Tuning a minibinder against a heavy-metal-associated domain protein

The target is a heavy-metal-associated domain family protein from Chlorobiaceae, and the sequence used here may be a single domain of it. The binding site is a mostly helical surface with adjoining loops.

Target sequence: MKTEIHVSGMRCSGCEMLVSEALEEMEGVQKASASHQTGVVNVEYDESKADLELIKKVIEEQGFRVTA

Starting binder, 84 residues: SNNLSRAERRRLEKEAVLRELRRAFRRIMRKLVDAHDATVDALERLGSPRLVRIAKAEFERIEHRVTALQKRLEREIDRIYDND

Modelled complex:
């Protein structure tokens, strides 16, 4: 399963790393990348192991706000 | 009994080392991002667009180098466990 999540508050490359690393630690997440230029987080995950709402919560725990 | 295989023990040891490494680098990166934001915010209040550009560029360089170091260490850890 691949999805785009729109996020505000990422202001630098370090923010991208914090988000992608936190997501990749989740069980069921195969790949994650974030761009502070576009505000987009791309996630590839196994729906049987990971939940989109939990993915969004992990992003918000890094200090950013999910907008879509 | 249910003893772990030698290969499984090595895999778990590697994963534990990598987890500790990633945790340490995440802590450092969090502090660096906070310093980046605070510095830029202070320089914006000063009203110096030139200093803002300099700070952003230098913090980005540091952030990329920290990420590169982490990735290099992860590769070296993989090599250690693959060669033993």
């Amino acid at each position: 399963m691949k999805t785009e999540i729109h996020v505000s508050g990422m202001r630098c490359s370090g923010c991208e790393m914090l988000v992608s690393e936190a997501l990749e630690e989740m069980e069921g997440v195969q790949k994650a990348s974030a761009s502070h230029q576009t505000g987009v987080v791309n996630v590839e995950y196994d729906e049987s192991k990971a939940d989109l709402e939990l993915i969004k919560k992990v992003i918000e725990e890094q200090g950013f706000r999910v907008t879509a | 009994s249910n003893n772990l295989s030698r290969a499984e023990r090595r895999r778990l040891e590697k994963e534990a080392v990598l987890r500790e490494l990633r945790r340490a680098f995440r802590r450092i990166m969090r502090k660096l991002v906070d310093a980046h934001d605070a510095t830029v915010d202070a320089l914006e209040r000063l009203g110096s667009p030139r200093l803002v550009r300099i700070a952003k560029a230098e913090f980005e360089r540091i952030e990329h180098r920290v990420t590169a170091l982490q990735k290099r260490l992860e590769r070296e850890i993989d090599r250690i466990y693959d060669n033993d």

On the target, loop residues Arg11 and Cys12 lead into a helix bearing Ser13, Gly14, Cys15, Met17, Leu18, Glu21 and Glu25, with His36 and Gln62 completing the site. The binder faces it with two helices. All structures and binding effects described here are computed, and none are measured. Each mutant is made from, and compared with, the best design so far, called the template.

1. The E63F mutant is predicted to bind tighter than the template. On the binder's second helix, Glu63 lies against target Cys12 and Gly14 and hydrogen-bonds to the Gly14 backbone. Phe63 gives up that bond but touches the same residues. Glycine leaves the backbone exposed, and a flat, nonpolar ring may cover it better than a carboxylate. Among other shifts, binder His36 reaches target Arg11, and binder Lys71 loses its salt bridge to target Glu21. E63F is carried forward.

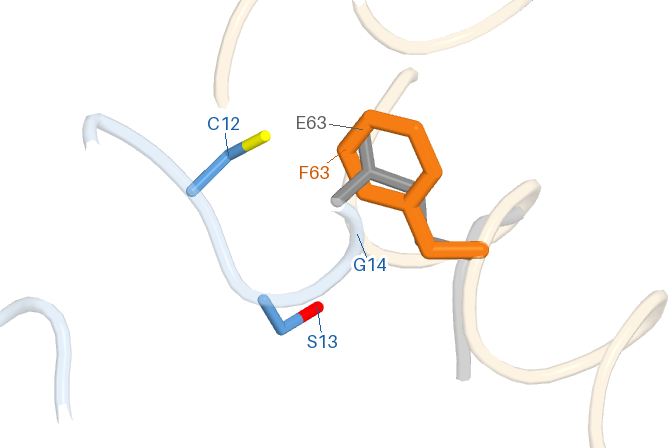
E63F beside target Cys12, Ser13 and Gly14, with the old side chain gray, the new one orange and target residues blue. Each close-up shows one of several predicted models, with close polar atoms joined by dashes; the text goes by what most predictions agree on, which may be fewer bonds.

2. The short version for L32I: binding is expected to stay about the same. Neither leucine nor isoleucine at this first-helix position keeps in contact with the target, which probably explains the indifference. Leu32 stays.

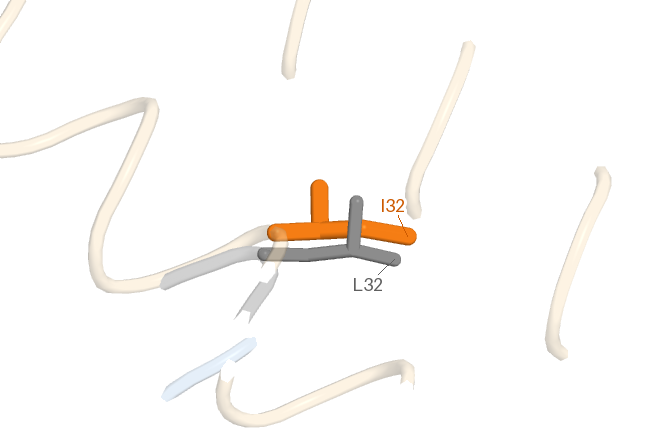
L32I, with no target residue near enough to draw.

3. Were the binder to take on E60F, the predicted result would be weaker binding. Glu60, on the binder's second helix, hydrogen-bonds to the backbone and side chain of target Ser13. Phenylalanine rests against that serine but cannot accept those bonds, and the packing seems a poor exchange. Binder Met29 also loses touch with target Gly14. Glu60 stays.

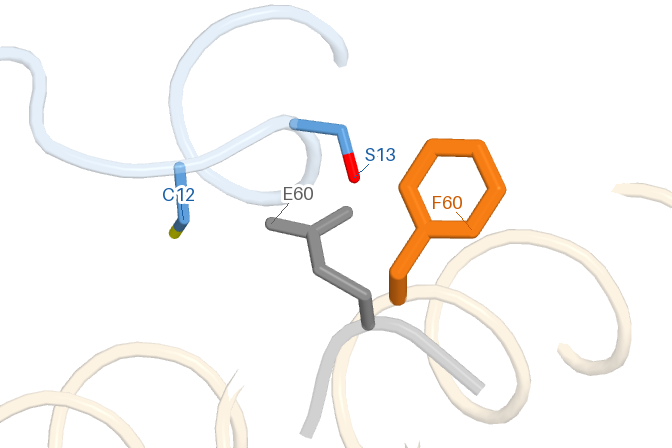
E60F beside target Cys12 and Ser13.

4. So, F63M versus the template: the mutant is predicted to bind far more weakly. Binder Phe63 covers target Cys12 and Gly14, whereas the methionine mutant cannot be placed reliably on the target, leaving no new contacts to interpret. A flexible hydrophobic chain may be no substitute for a rigid ring. Phe63 stays.

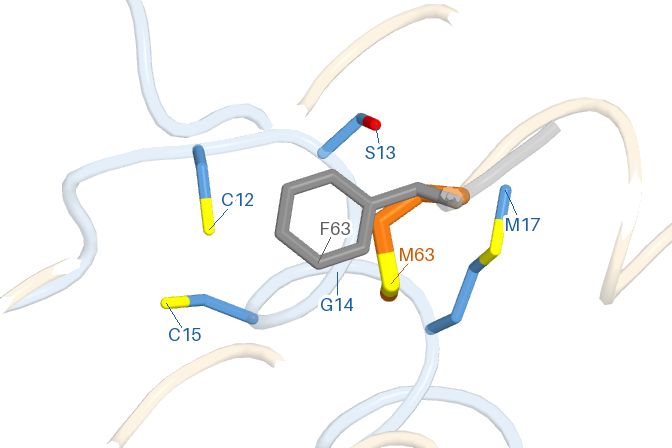
F63M laid onto the template's pose, with target Cys12, Ser13, Gly14, Cys15 and Met17.

5. The short version for E60L: much worse predicted binding. No dependable bound arrangement emerges for this mutant. Leucine, like phenylalanine, cannot reproduce the hydrogen bonds from binder Glu60 to target Ser13, which suggests that this spot needs a polar partner. The mutation is dropped.

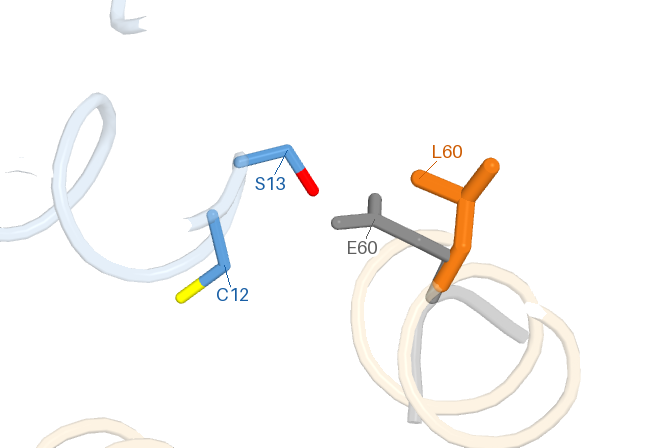
E60L beside target Cys12 and Ser13.

6. Were the binder to take on H36Y+D41V, modelled binding would improve. Both positions lie on its first helix. Binder His36 touches target Arg11 and Cys12, while Tyr36 touches only Cys12. Binder Asp41 forms a salt bridge with target Arg11, while Val41 makes no lasting contact. Elsewhere, binder Lys71 regains its bridge to target Glu21, and binder Val33 leaves target Cys15. This mutant alone cannot divide the credit, and both mutations join the template.

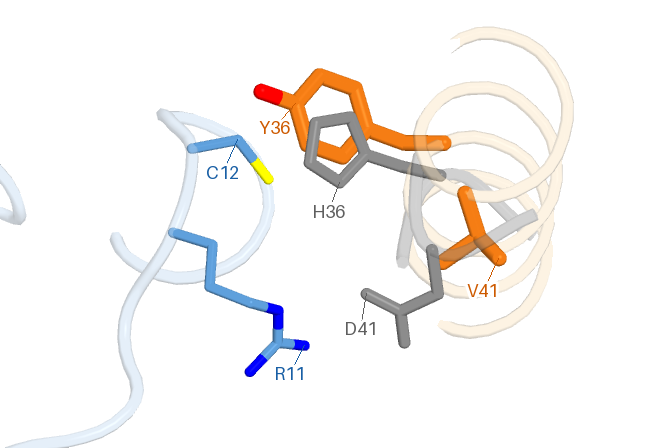
H36Y+D41V beside target Arg11 and Cys12.

7. Set against the template, F63Q is predicted to bind far more weakly. Binder Phe63 now spans target Cys12, Gly14 and Met17. Glutamine keeps the Cys12 contact and hydrogen-bonds to the Gly14 backbone, but no longer packs against Gly14 or Met17. As with the original glutamate, a backbone bond appears to be worth less than the ring's cover. Phe63 stays.

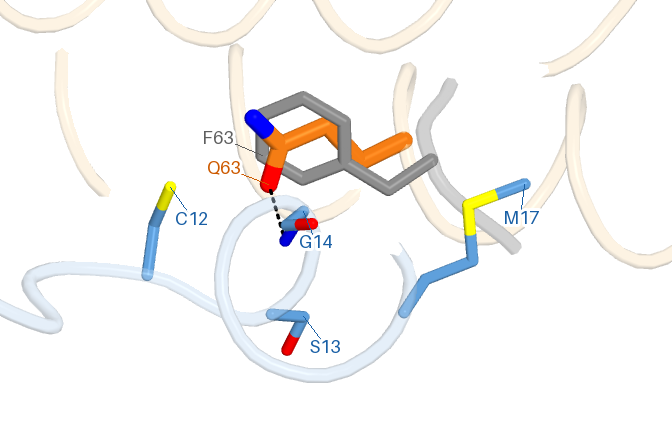
F63Q among target Cys12, Ser13, Gly14 and Met17.

8. The short version for E13A: essentially no predicted change. Binder Glu13, on the first helix, has no persistent contact with the target, and neither does alanine, so its charge seems to matter little to the interface. The template is unchanged.

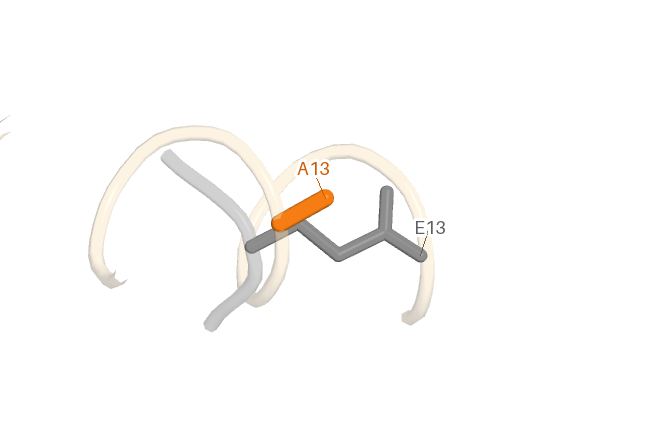
E13A, with no target residue within drawing range.

9. Were the binder to take on F63V, a large loss of binding would be expected. Valine touches target Ser13 and Gly14 but misses Cys12 and Met17, which the ring reaches. Among nearby rearrangements, binder Asp37 loses its salt bridge to target Arg11. Valine is nonpolar but probably too short for this patch, and it is not kept.

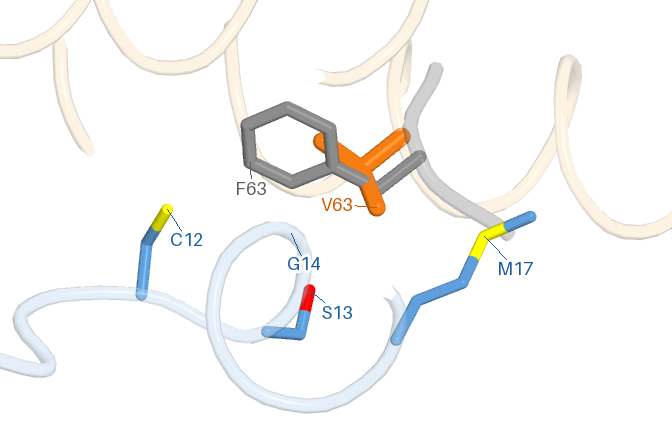
F63V among target Cys12, Ser13, Gly14 and Met17.

10. So, F63H versus the template: computed binding is far weaker. Histidine still lies over target Cys12 and Gly14 but loses Met17. Its ring is smaller and more polar than phenylalanine's. Taken together, the mutants at binder position 63 suggest that size, flatness and nonpolar character are needed in combination. Phe63 stays.

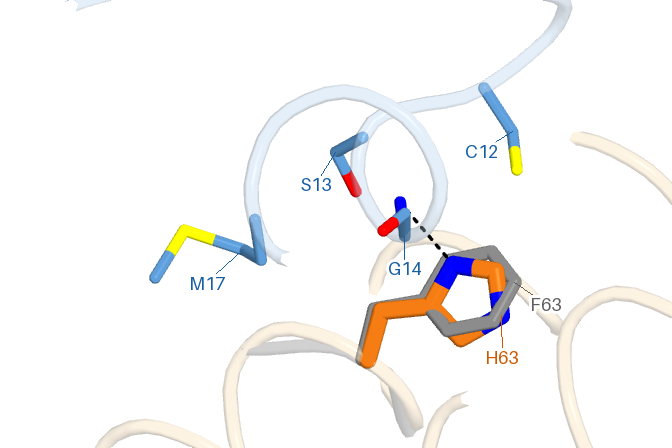
F63H among target Cys12, Ser13, Gly14 and Met17.

11. The short version for Y36H: worse predicted binding. This reversal leaves binder Val41 in place, so it isolates a contribution from Tyr36, though it does not show whether D41V helps. Both rings touch target Cys12, and the contacts do not explain the difference. Tyr36 stays.

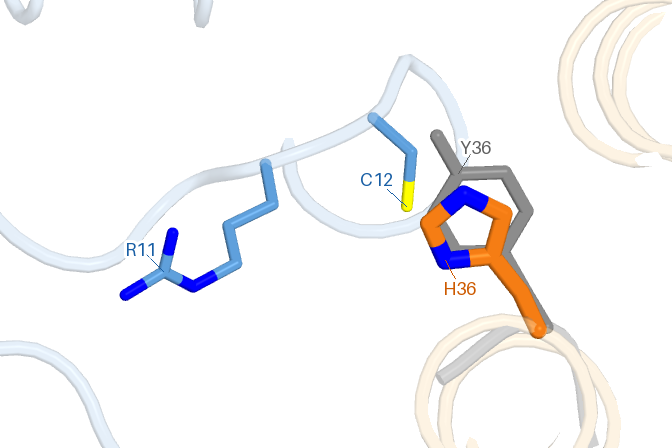
Y36H beside target Arg11 and Cys12.

12. Were the binder to take on T67F, the predicted result would be improved binding. On its second helix, Thr67 touches target Met17. Phe67 keeps that contact and extends to target Glu21, while binder Phe63 adds target Ser13. The larger ring plausibly covers more of the target helix, including the nonpolar stem of the glutamate. T67F joins the template.

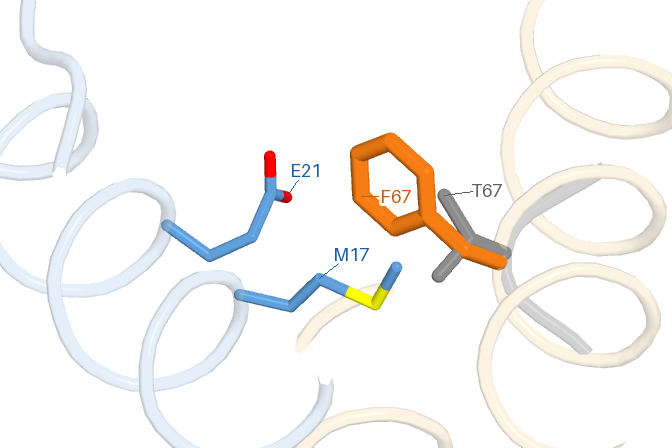
T67F beside target Met17 and Glu21.

13. Compared with the template, R30A+H64L is predicted to bind far more weakly. Arg30, on the binder's first helix, leans on target Leu18 and hydrogen-bonds to target Gln62; alanine keeps only the Leu18 contact. On the second helix, His64 and Leu64 both touch target Met17. Binder Glu60 and Phe63 also stop packing against target Ser13. The missing hydrogen bond is a possible cause, but neither mutation is tested alone. Both are dropped.

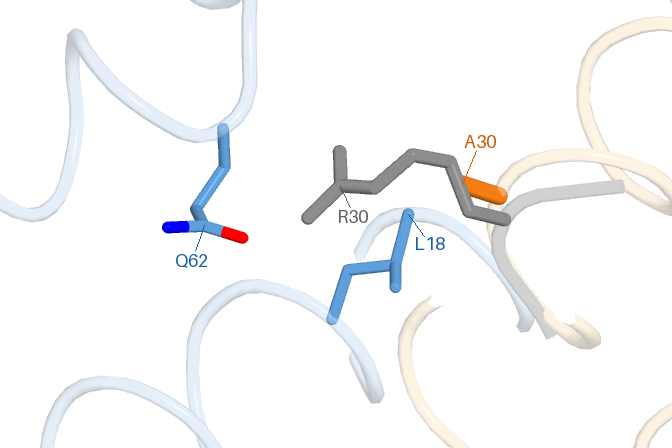
R30A beside target Leu18 and Gln62.

14. The short version for F67Y: about the same modelled binding. Tyrosine preserves the ring's contacts with target Met17 and Glu21 and adds a hydrogen bond to Glu21. That bond may merely replace bonds to water, yielding little net gain. Phe67 stays.

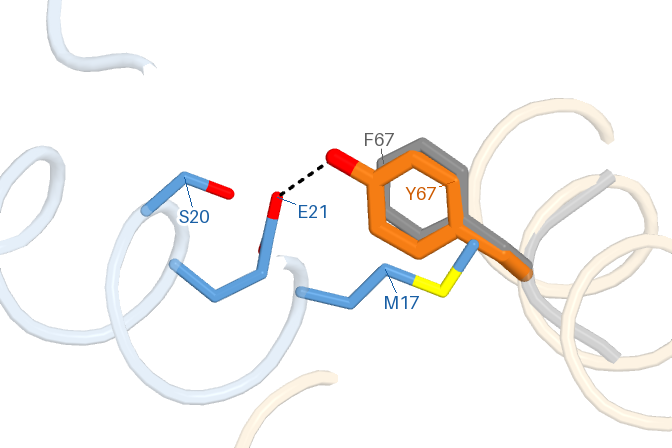
F67Y beside target Met17, Ser20 and Glu21.

15. Were the binder to take on Y36R, binding would be expected to weaken. Arginine keeps the contact with target Cys12 and adds a hydrogen bond to the target Arg11 backbone, while binder Phe63 loses target Ser13. Since histidine also falls short here, tyrosine's broad, neutral ring may suit this loop better than a smaller or charged group. Tyr36 stays.

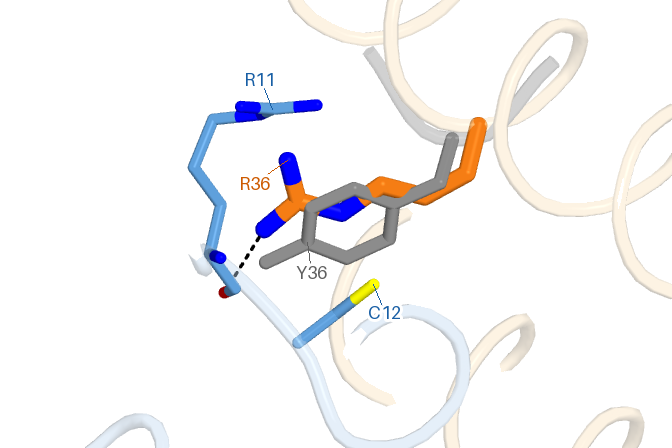
Y36R beside target Arg11 and Cys12.

16. So, M29Y versus the template: they are predicted to bind about equally. On the binder's first helix, Met29 touches target Gly14, Met17 and Leu18, and tyrosine retains Met17 and Leu18. Binder Arg23 gains a salt bridge to target Glu25, but binder Val33, His64 and Phe67 lose contact with target Cys12, Met17 and Glu21, respectively. The gains and losses may cancel. Met29 stays.

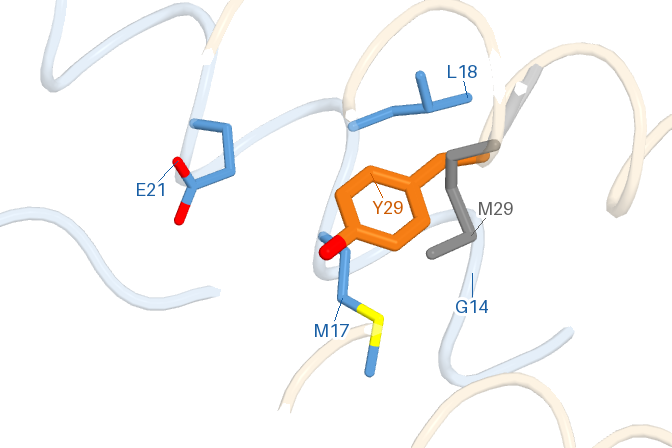
M29Y among target Gly14, Met17, Leu18 and Glu21.

The best design overall carries H36Y+D41V+E63F+T67F. It is predicted to bind far better than the starting binder, and its interface is modelled with confidence.

Final sequence: SNNLSRAERRRLEKEAVLRELRRAFRRIMRKLVDAYDATVVALERLGSPRLVRIAKAEFERIFHRVFALQKRLEREIDRIYDND

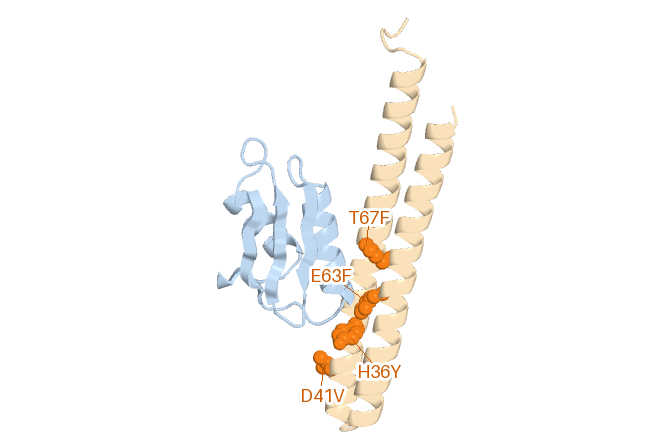
The whole final complex, with the target pale blue, the binder pale orange and side chains that differ from the start as orange spheres.

For this target, the predictions favor aromatic cover over the stretch from Cys12 to Glu21. Binder position 63 does best with phenylalanine, lying across target Cys12, Ser13, Gly14 and Met17. Position 67 takes phenylalanine or tyrosine against target Met17 and Glu21, and position 36 prefers tyrosine beside target Cys12. Binder Met29 and Val33 extend the nonpolar surface over target Gly14 and Leu18; tyrosine is tolerated at 29, and 33 is untested.

Around this patch, the predictions favor keeping polar partners, most clearly binder Glu60 for target Ser13. Binder Arg30 and His64 are best retained, although their separate roles are unresolved. Salt bridges from binder Arg26 to target Glu25 and from binder Lys71 to target Glu21 appear in the final model but are not probed directly. The choices to avoid are small, flexible or polar side chains at 63, hydrophobic ones at 60, and histidine or arginine at 36. Little predicted gain comes from the mutations at 32 and 13, which lack lasting target contacts, and an added hydrogen bond is not by itself a reason to expect tighter binding.